The starting design is a nanobody directed at an OmpR/PhoB-type domain-containing protein from Bacteroidota.

Target sequence: MNMQTEFKIGDYVFDFRKRTLTYGGETRKLTTREAELLLIFCENMGELVERSFILKKLWGYDDFFNARSMDVFITKLRKYLGQDENVQLCNVRGKGYKLVTDKSC

Starting nanobody: EVQLVESGGGLVQPGGSLRLSCAASGFTFYLYSMSWVRQAPGKGLEWIGRISLLPPTQYNPSLQSLVTISRDNSKNTLYLQMNSLRAEDTATYYCARRSNVTYELDYWGQGTTVTVSS

This is the structural model for those sequences.
């Protein structure tokens, strides 16, 4: 049951339905937007996800104010994922982001 | 238990079209990326493409003009639309699930056979 709704991100376990991110026994509760954004990256693990796609999917459209809001959430996810040195949420310059678990940024 | 069952295969004339279905059960379908893979007689596996809950769908570049992958999460069903079929598209077509742990294909269906013949 739990494995069907959980994603492994390096040594993290992300449970989308509970909106929790767990590392070494420590669990953080995520907001709805944080969990939705992380889900997008997990479903596309290791692959480019374009900025405009994320903005349109989660904010409805791609504009300056929504882009700034998204950047805040990207920064938060990077902080949350900082305990595992192999996990990186990479910029793909001019295009978007990529979540990796092998330091391959 | 995870089950994937392909259907919709059969005989089709060159230039024809066919839609394959993959019925999924035993897991939370919308949380998994799904792939189509095919195997022509006497050949190895050829990856067709992968669909996540959210775009973009990714395709084998050599097949991109031939195929479209879609899904209906309310029916737990994955689809493969194939157009302009040729004899070389004769194969067994499999759907497969991408693991949320290893991100490799972990469960496969038994396949459905497509024969393109005049």
């Amino acid at each position: 049951m739990n494995m069907q709704t959980e994603f492994k991100i390096g040594d993290y376990v992300f449970d989308f339905r509970k909106r929790t991110l767990t590392y070494g026994g420590e669990t953080r509760k995520l907001t709805t937007r944080e969990a939705e954004l992380l889900l997008i990256f997990c479903e596309n693990m290791g692959e480019l996800v374009e900025r405009s796609f994320i903005l349109k999917k989660l904010w409805g459209y791609d504009d300056f104010f929504n882009a700034r809001s998204m950047d805040v959430f990207i920064t938060k996810l990077r902080k949350y994922l900082g305990q595992d040195e192999n996990v990186q949420l990479c910029n793909v310059r001019g295009k978007g982001y990529k979540l990796v678990t092998d330091k391959s940024c | 238990e995870v089950q994937l069952v392909e259907s919709g295969g059969g005989l089709v004339q060159p230039g024809g079209s066919l839609r394959l279905s993959c019925a999924a059960s035993g897991f939370t379908f919308y949380l998994y990326s799904m792939s189509w893979v095919r195997q022509a007689p006497g050949k190895g596996l050829e990856w067709i493409g992968r669909i996540s809950l959210l775009p973009p769908t990714q395709y084998n570049p050599s097949l991109q003009s031939l195929v479209t992958i879609s899904r209906d999460n309310s029916k737990n069903t994955l689809y493969l639309q194939m157009n302009s079929l040729r004899a070389e598209d004769t194969a067994t077509y499999y759907c497969a699930r991408r693991s949320n742990v290893t991100y490799e294909l972990d469960y496969w269906g038994q396949g459905t056979t497509v024969t393109v013949s005049s």

Every structure and binding outcome here is computed, not measured. Residues are numbered sequentially along each chain, not by an antibody scheme.

All three binding loops reach the target. In CDR1, Leu31 rests against target Thr5, Phe16 and Leu39, and Ser33 hydrogen-bonds to the backbone of target Glu43, a helix residue. In CDR2, Ser52 and Leu53 also engage Glu43, Leu54 lies against target Ile40 and Lys57, and Arg50 forms a salt bridge with target Glu47. In CDR3, Arg98 bonds to the backbone of target Met45, while Asn100, Val101 and Tyr103 meet a target strand around Lys8.

## Mutant 1: positions 53 and 54

Changing leucine 53 to asparagine and leucine 54 to phenylalanine gives a large predicted loss of affinity. The leucines lie against target Glu43, Ile40 and Lys57, whereas the mutant cannot be placed reliably. Either added polarity at 53 or added bulk at 54 could spoil the fit.

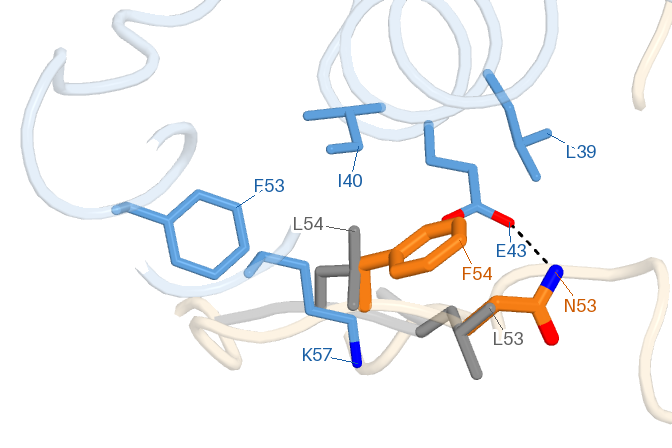
Leucine 53 to asparagine and leucine 54 to phenylalanine, with old side chains gray, new ones orange, and target residues including Ile40, Glu43 and Lys57 blue. Only one of the repeated predictions is pictured each time, with dashes for its possible hydrogen bonds; the description keeps to bonds found in a majority of the models.

## Mutant 2: positions 101 and 103

For valine 101 to glutamine with tyrosine 103 to arginine, predicted binding is much lower. Both original residues contact target Lys8, and the tyrosine also covers target Met45. No convincing complex remains, perhaps because nonpolar contact is lost or a positive charge approaches the lysine.

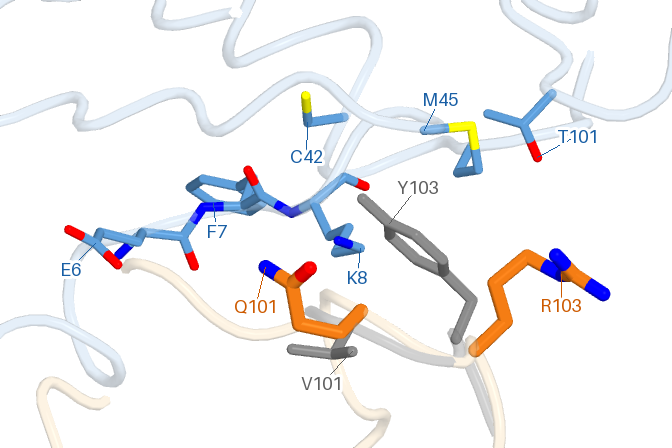
Valine 101 to glutamine and tyrosine 103 to arginine, overlaid on the earlier pose near target Phe7, Lys8 and Met45.

## Mutant 3: positions 30 and 103

The modelled effect of tyrosine 30 to arginine with tyrosine 103 to asparagine is strongly negative. Binder Tyr30 only grazes target Phe16 and Glu43, while Tyr103 bonds to the target backbone at Lys8. Shortening 103 seems the likelier reason the pose becomes uncertain, but the changes are not separated.

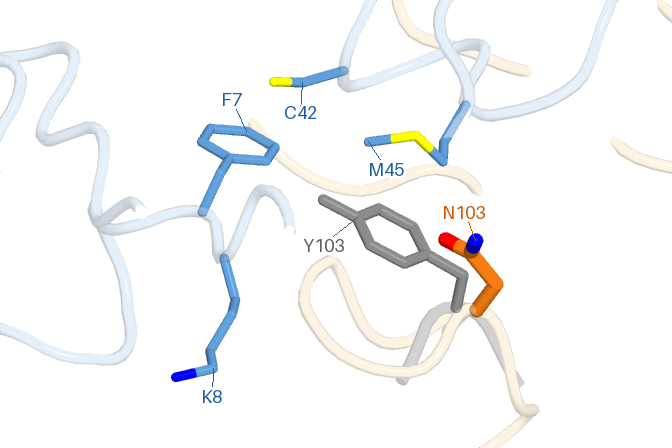
Tyrosine 103 to asparagine, overlaid on the earlier pose near target Lys8 and Met45.

## Mutant 4: positions 53 and 100

Next come leucine 53 to tyrosine and asparagine 100 to phenylalanine: predicted binding worsens sharply. Binder Leu53 contacts target Glu43, and Asn100 lies on target Phe7 while pairing backbones with Lys8. The mutant has no dependable pose, and its large rings may crowd these close approaches.

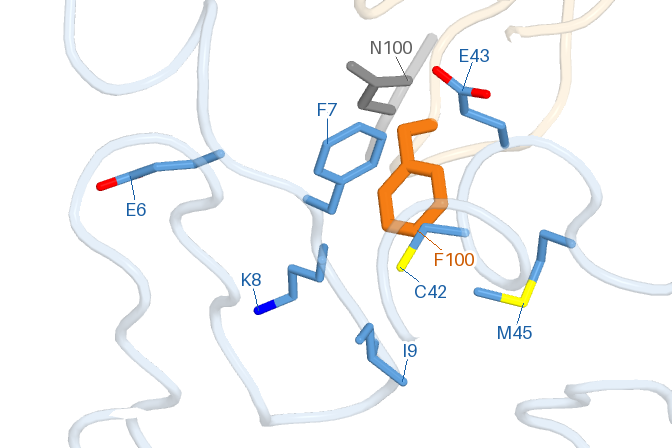
Asparagine 100 to phenylalanine, overlaid on the earlier pose near target Phe7 and Lys8.

## Mutant 5: positions 52 and 98

The computed effect of serine 52 to glycine with arginine 98 to asparagine is highly detrimental. The original residues bond to the target backbone at Glu43 and Met45, respectively. The mutant's placement is unresolved; glycine may loosen CDR2, and asparagine lacks arginine's reach.

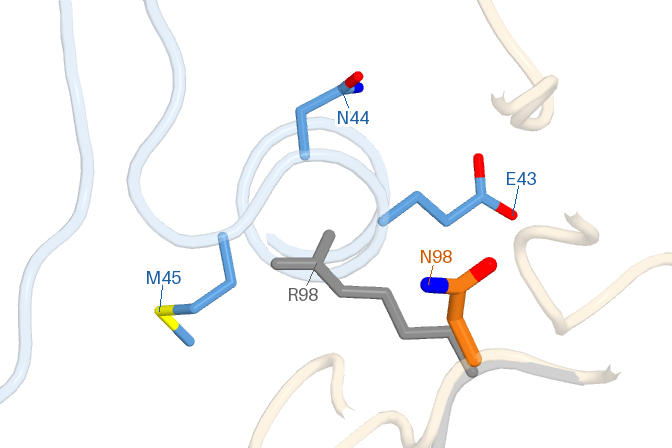
Arginine 98 to asparagine, overlaid on the earlier pose near target Glu43, Asn44 and Met45.

## Mutant 6: position 31

With leucine 31 changed to tyrosine, binding is expected to stay about the same. The tyrosine keeps target Thr5 but trades Phe16 and Leu39 for contact and a hydrogen bond with Arg17. Elsewhere, binder Arg50 gains a bond to target Asn44, and binder Arg98 loses its bond to Met45. Gains and losses appear to cancel, and the starting design remains the current lead.

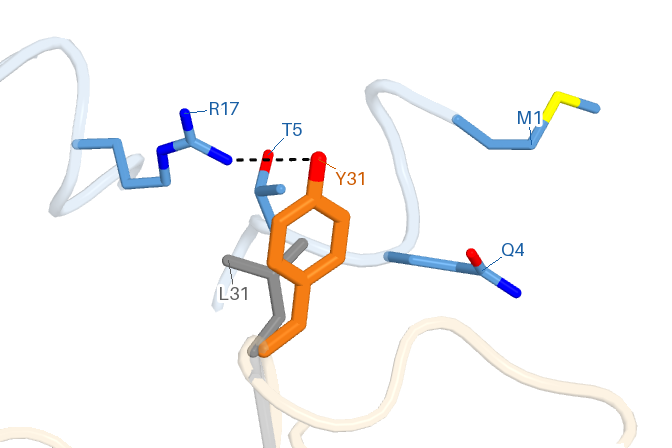
Leucine 31 to tyrosine near target Thr5 and Arg17, with the old binder overlaid on the new pose.

## Mutant 7: position 28

Changing threonine 28 to valine gives a predicted gain of affinity. Threonine skims target Thr5, and valine, similarly shaped but nonpolar, skims both Gln4 and Thr5. Binder Gln58 gains a hydrogen bond to target Asn44, while binder Arg98 loses its bond to Met45. These small shifts do not clearly explain the gain. This mutant becomes the current lead.

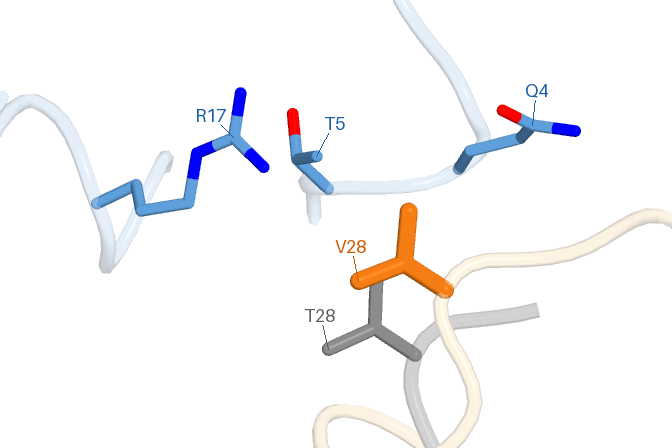
Threonine 28 to valine beside target Gln4, Thr5 and Arg17.

## Mutant 8: position 98

For arginine 98 to histidine, predicted binding is far lower. In the current lead, the arginine bonds to the backbone of target Glu43. With histidine no credible pose emerges, suggesting that this position needs a long hydrogen-bond donor.

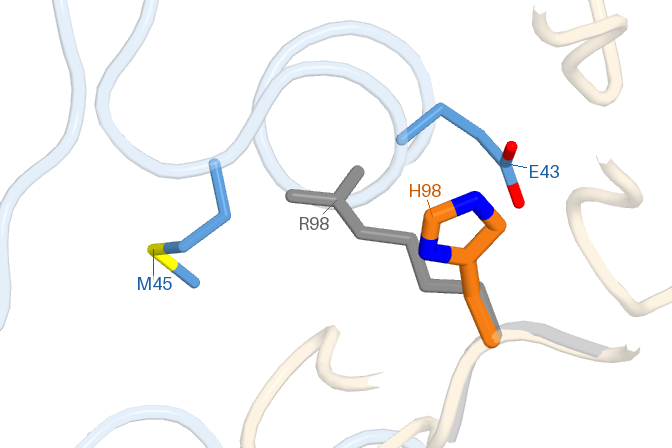
Arginine 98 to histidine, overlaid on the earlier pose near target Glu43 and Met45.

## Mutant 9: position 103

The modelled effect of tyrosine 103 to phenylalanine is severely negative. The tyrosine nestles against target Phe7, Cys42 and Met45 and bonds to the Lys8 backbone. Removing just its hydroxyl leaves the complex uncertain, so that hydrogen bond probably anchors the ring.

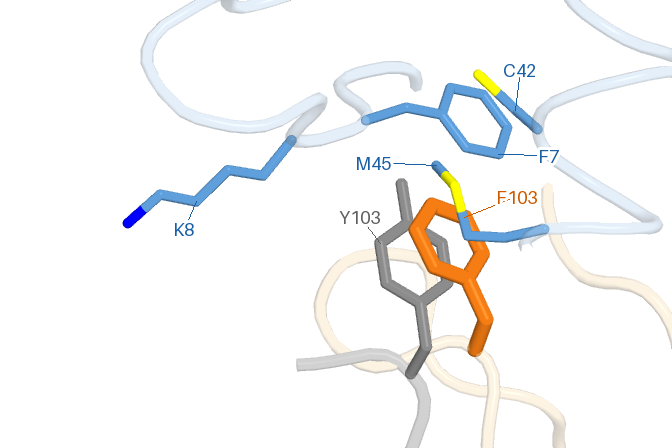
Tyrosine 103 to phenylalanine among target Phe7, Lys8, Cys42 and Met45.

## Mutant 10: positions 33 and 53

Now take serine 33 to glycine with leucine 53 to lysine: predicted binding worsens. Position 33 loses its faint contact with target Glu43. The lysine keeps target Leu39 and the backbone bond to Glu43, but leans on target Phe16 instead of Glu43. The cost might come from a charge among nonpolar groups or from a more flexible CDR1.

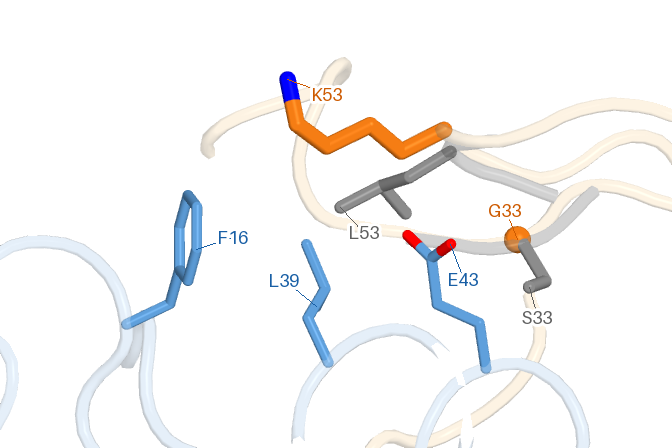
Serine 33 to glycine and leucine 53 to lysine near target Phe16, Leu39 and Glu43.

## Mutant 11: position 32

The computed effect of tyrosine 32 to glutamate is detrimental. Glutamate stays against target Gln4 but loses the tyrosine's bond to the Met3 backbone. Binder Asn100 gains bonds to the target backbone at Gln4 and Glu6, apparently without compensating. A negative charge may suit this spot poorly.

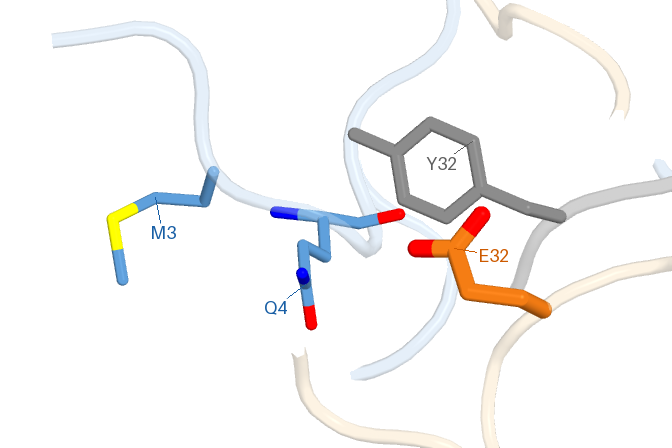
Tyrosine 32 to glutamate beside target Met3 and Gln4.

## Mutant 12: position 54

With leucine 54 changed to aspartate, binding is expected to be greatly reduced. The leucine rests on target Lys57. Although aspartate could in principle pair with that lysine, no reliable pose results. The site probably favors nonpolar contact with the lysine's hydrocarbon stem and its surroundings.

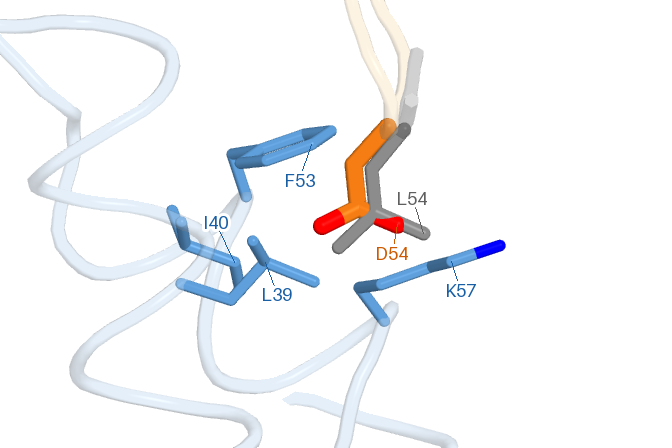
Leucine 54 to aspartate, overlaid on the earlier pose near target Leu39, Ile40 and Lys57.

## Mutant 13: positions 33 and 58

Changing serine 33 to histidine and glutamine 58 to serine gives a steep predicted loss of affinity. Binder Ser33 brushes target Glu43, and Gln58 bonds to target Asn44. The mutant's position is in doubt; histidine may be too bulky, or serine too short.

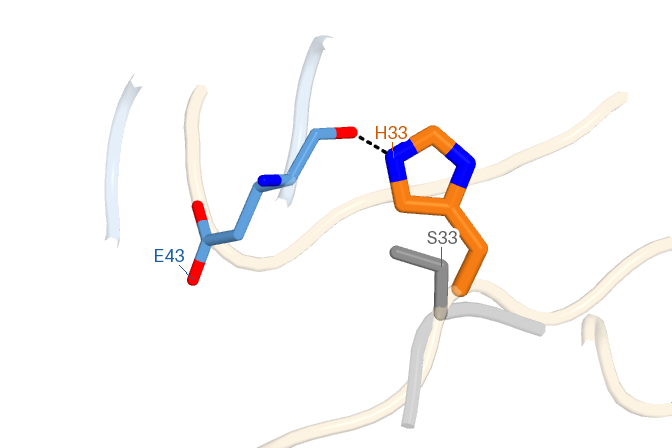
Serine 33 to histidine beside target Glu43.

## Mutant 14: positions 52 and 103

For serine 52 to alanine with tyrosine 103 to asparagine, predicted binding is much lower. The serine lies against target Glu43, and the tyrosine spans target Phe7, Lys8, Cys42 and Met45. No trustworthy complex emerges. Since even phenylalanine fares badly at 103, losing the tyrosine may be explanation enough.

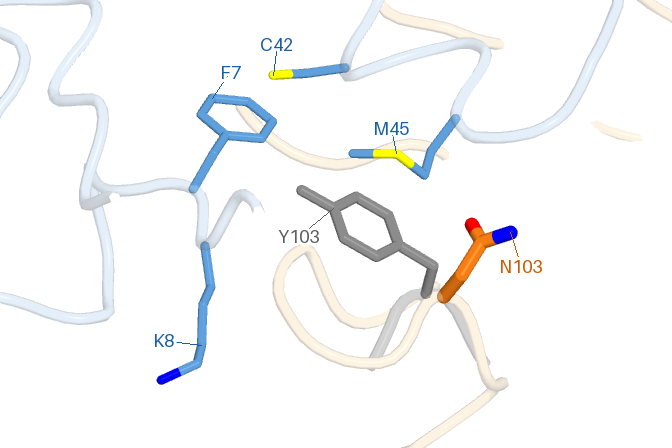
Tyrosine 103 to asparagine, overlaid on the earlier pose among target Phe7, Lys8, Cys42 and Met45.

## Mutant 15: positions 31 and 58

The modelled effect of leucine 31 to histidine with glutamine 58 to histidine is strongly negative. The leucine touches target Thr5 and the glutamine bonds to target Asn44, but the mutant has no settled placement. Position 31 accepted a ring earlier, which casts some suspicion on 58 without isolating it.

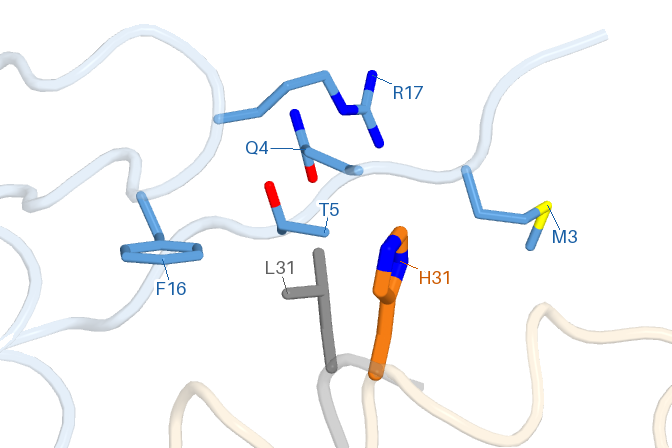
Leucine 31 to histidine near target Thr5, Phe16 and Arg17.

## Mutant 16: positions 32 and 104

Consider tyrosine 32 to histidine with glutamate 104 to threonine: predicted binding improves. Histidine gives up the bond to target Met3 and only grazes Gln4, while neither residue at 104 makes lasting target contact. Binder Tyr30 now rests on target Arg17. The contacts offer little explanation, and neither change can be credited alone. Both join Val28 in the current lead.

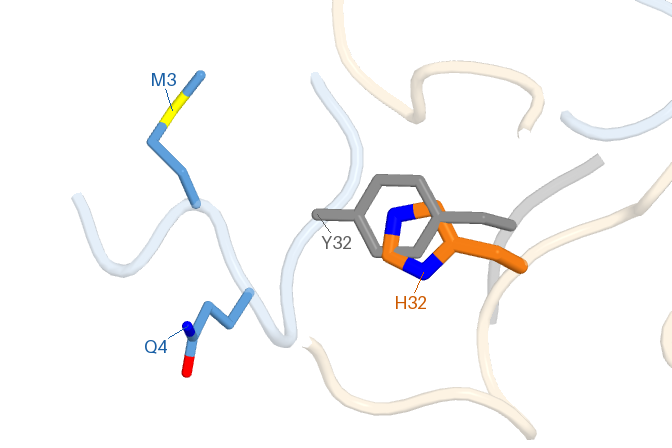
Tyrosine 32 to histidine beside target Met3 and Gln4.

## Mutant 17: positions 50 and 52

The computed effect of arginine 50 to phenylalanine with serine 52 to aspartate is highly detrimental. The arginine bonds to target Asn44 and pairs with Glu47, and the serine touches target Glu43. The mutant cannot be placed with confidence, plausibly because it removes a positive charge and adds a negative one beside these glutamates.

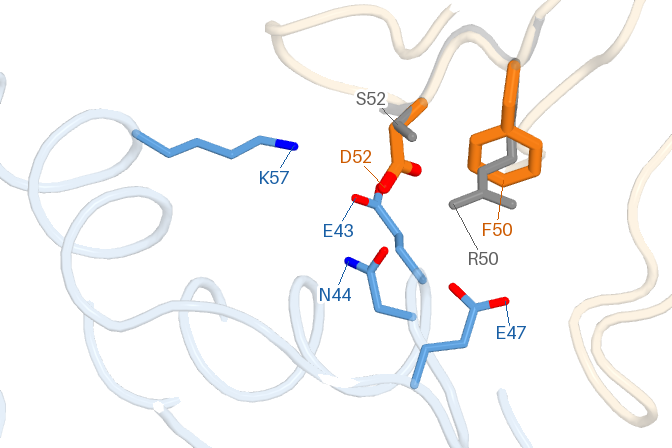
Arginine 50 to phenylalanine and serine 52 to aspartate, overlaid on the earlier pose near target Glu43, Asn44 and Glu47.

## Mutant 18: positions 52 and 55

With serine 52 changed to alanine and proline 55 to serine, binding is expected to be greatly enhanced. Alanine preserves the contact with target Glu43. Where proline merely brushes target Lys57, the new serine sits against Glu43, hydrogen-bonds to it and to target Asn44, and bonds to Glu43 through its own backbone too. Proline has neither a hydroxyl nor a backbone NH, so this network is a plausible source of the gain, though the two changes are not separated. Meanwhile, CDR1 loses contacts with target Arg17, and binder Leu31 settles on target Phe16. Both changes enter the current lead.

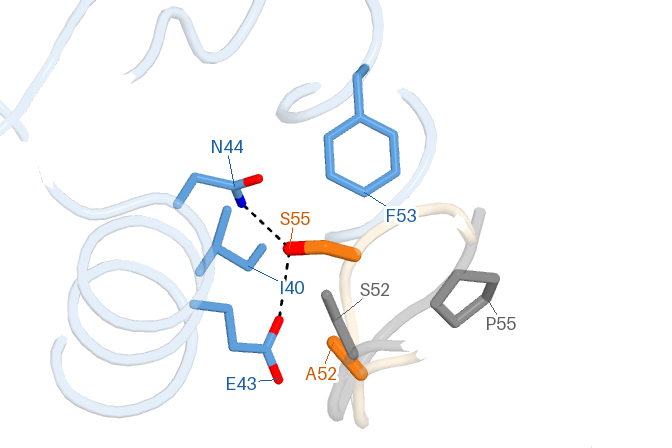
Serine 52 to alanine and proline 55 to serine near target Glu43 and Asn44, with the old binder overlaid on the new pose.

## Mutant 19: positions 52 and 55

Changing alanine 52 to lysine and serine 55 to glutamine gives a large predicted loss of affinity. Lysine leaves target Glu43 to bond with Asn44 and form a salt bridge with Glu47. Glutamine keeps the backbone bond to Glu43 and a bond to Asn44 and reaches target Phe53, but loses serine's side-chain contacts with Glu43. The new interactions apparently cannot replace a snug fit around that glutamate, and neither change is kept.

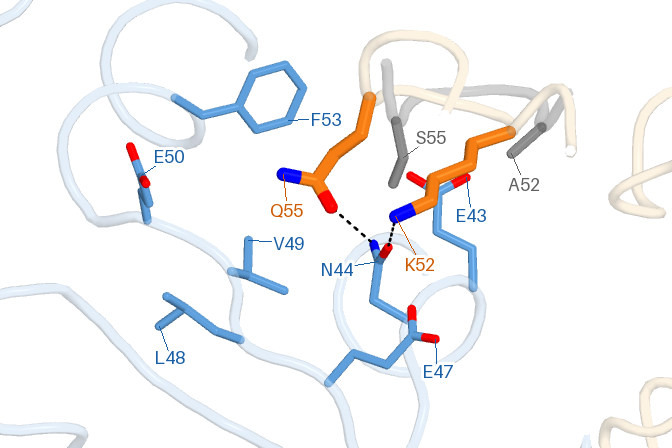
Alanine 52 to lysine and serine 55 to glutamine near target Glu43, Asn44, Glu47 and Phe53.

## What the target favors

The best design overall is mutant 18, predicted to bind far better than the start and modelled with a confident interface. It carries threonine 28 to valine, tyrosine 32 to histidine, serine 52 to alanine, proline 55 to serine and glutamate 104 to threonine.

Its sequence: EVQLVESGGGLVQPGGSLRLSCAASGFVFYLHSMSWVRQAPGKGLEWIGRIALLSPTQYNPSLQSLVTISRDNSKNTLYLQMNSLRAEDTATYYCARRSNVTYTLDYWGQGTTVTVSS

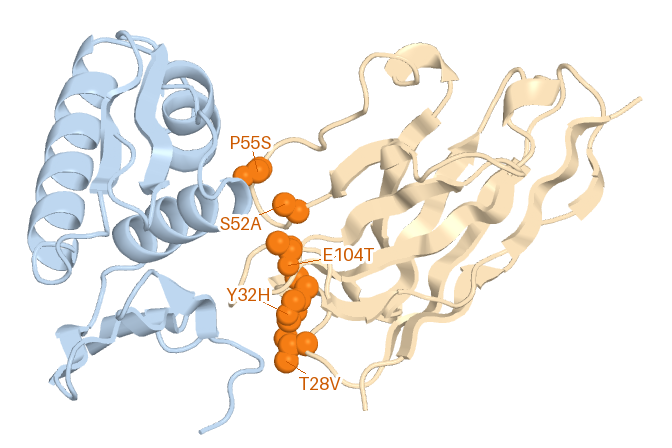
The final complex, with the target pale blue, the binder pale orange and the side chains that differ from the start as orange spheres.

The predictions favor a binder that wraps CDR2 closely around target Glu43 and Asn44. That means a small residue at 52, a small hydrogen-bonding one at 55, and backbone bonds from 53 through 55 to Glu43. Leucines suit 53 and 54, with Leu54 covering target Glu36, Leu39, Ile40 and Lys57. Longer polar side chains surround this core: binder Arg50 pairs with target Glu47, Gln58 reaches target Asn44, and Arg98 bonds to the target backbone at Cys42 and Glu43.

At the target strand, the models favor binder Asn100 and Val101 alongside target Phe7 and Lys8, and a tyrosine at 103, complete with its hydroxyl. CDR1 allows more variation, with valine preferred at 28, leucine or tyrosine accepted at 31, and histidine accepted at 32 in company with threonine at 104.

The clearest predicted liabilities are replacing binder Tyr103 or Arg98 and putting an acidic residue at 32 or 54. Paired changes also argue, less directly, against charged or bulky residues at 52 and 53, a longer side chain at 55, and giving up Arg50 or Gln58.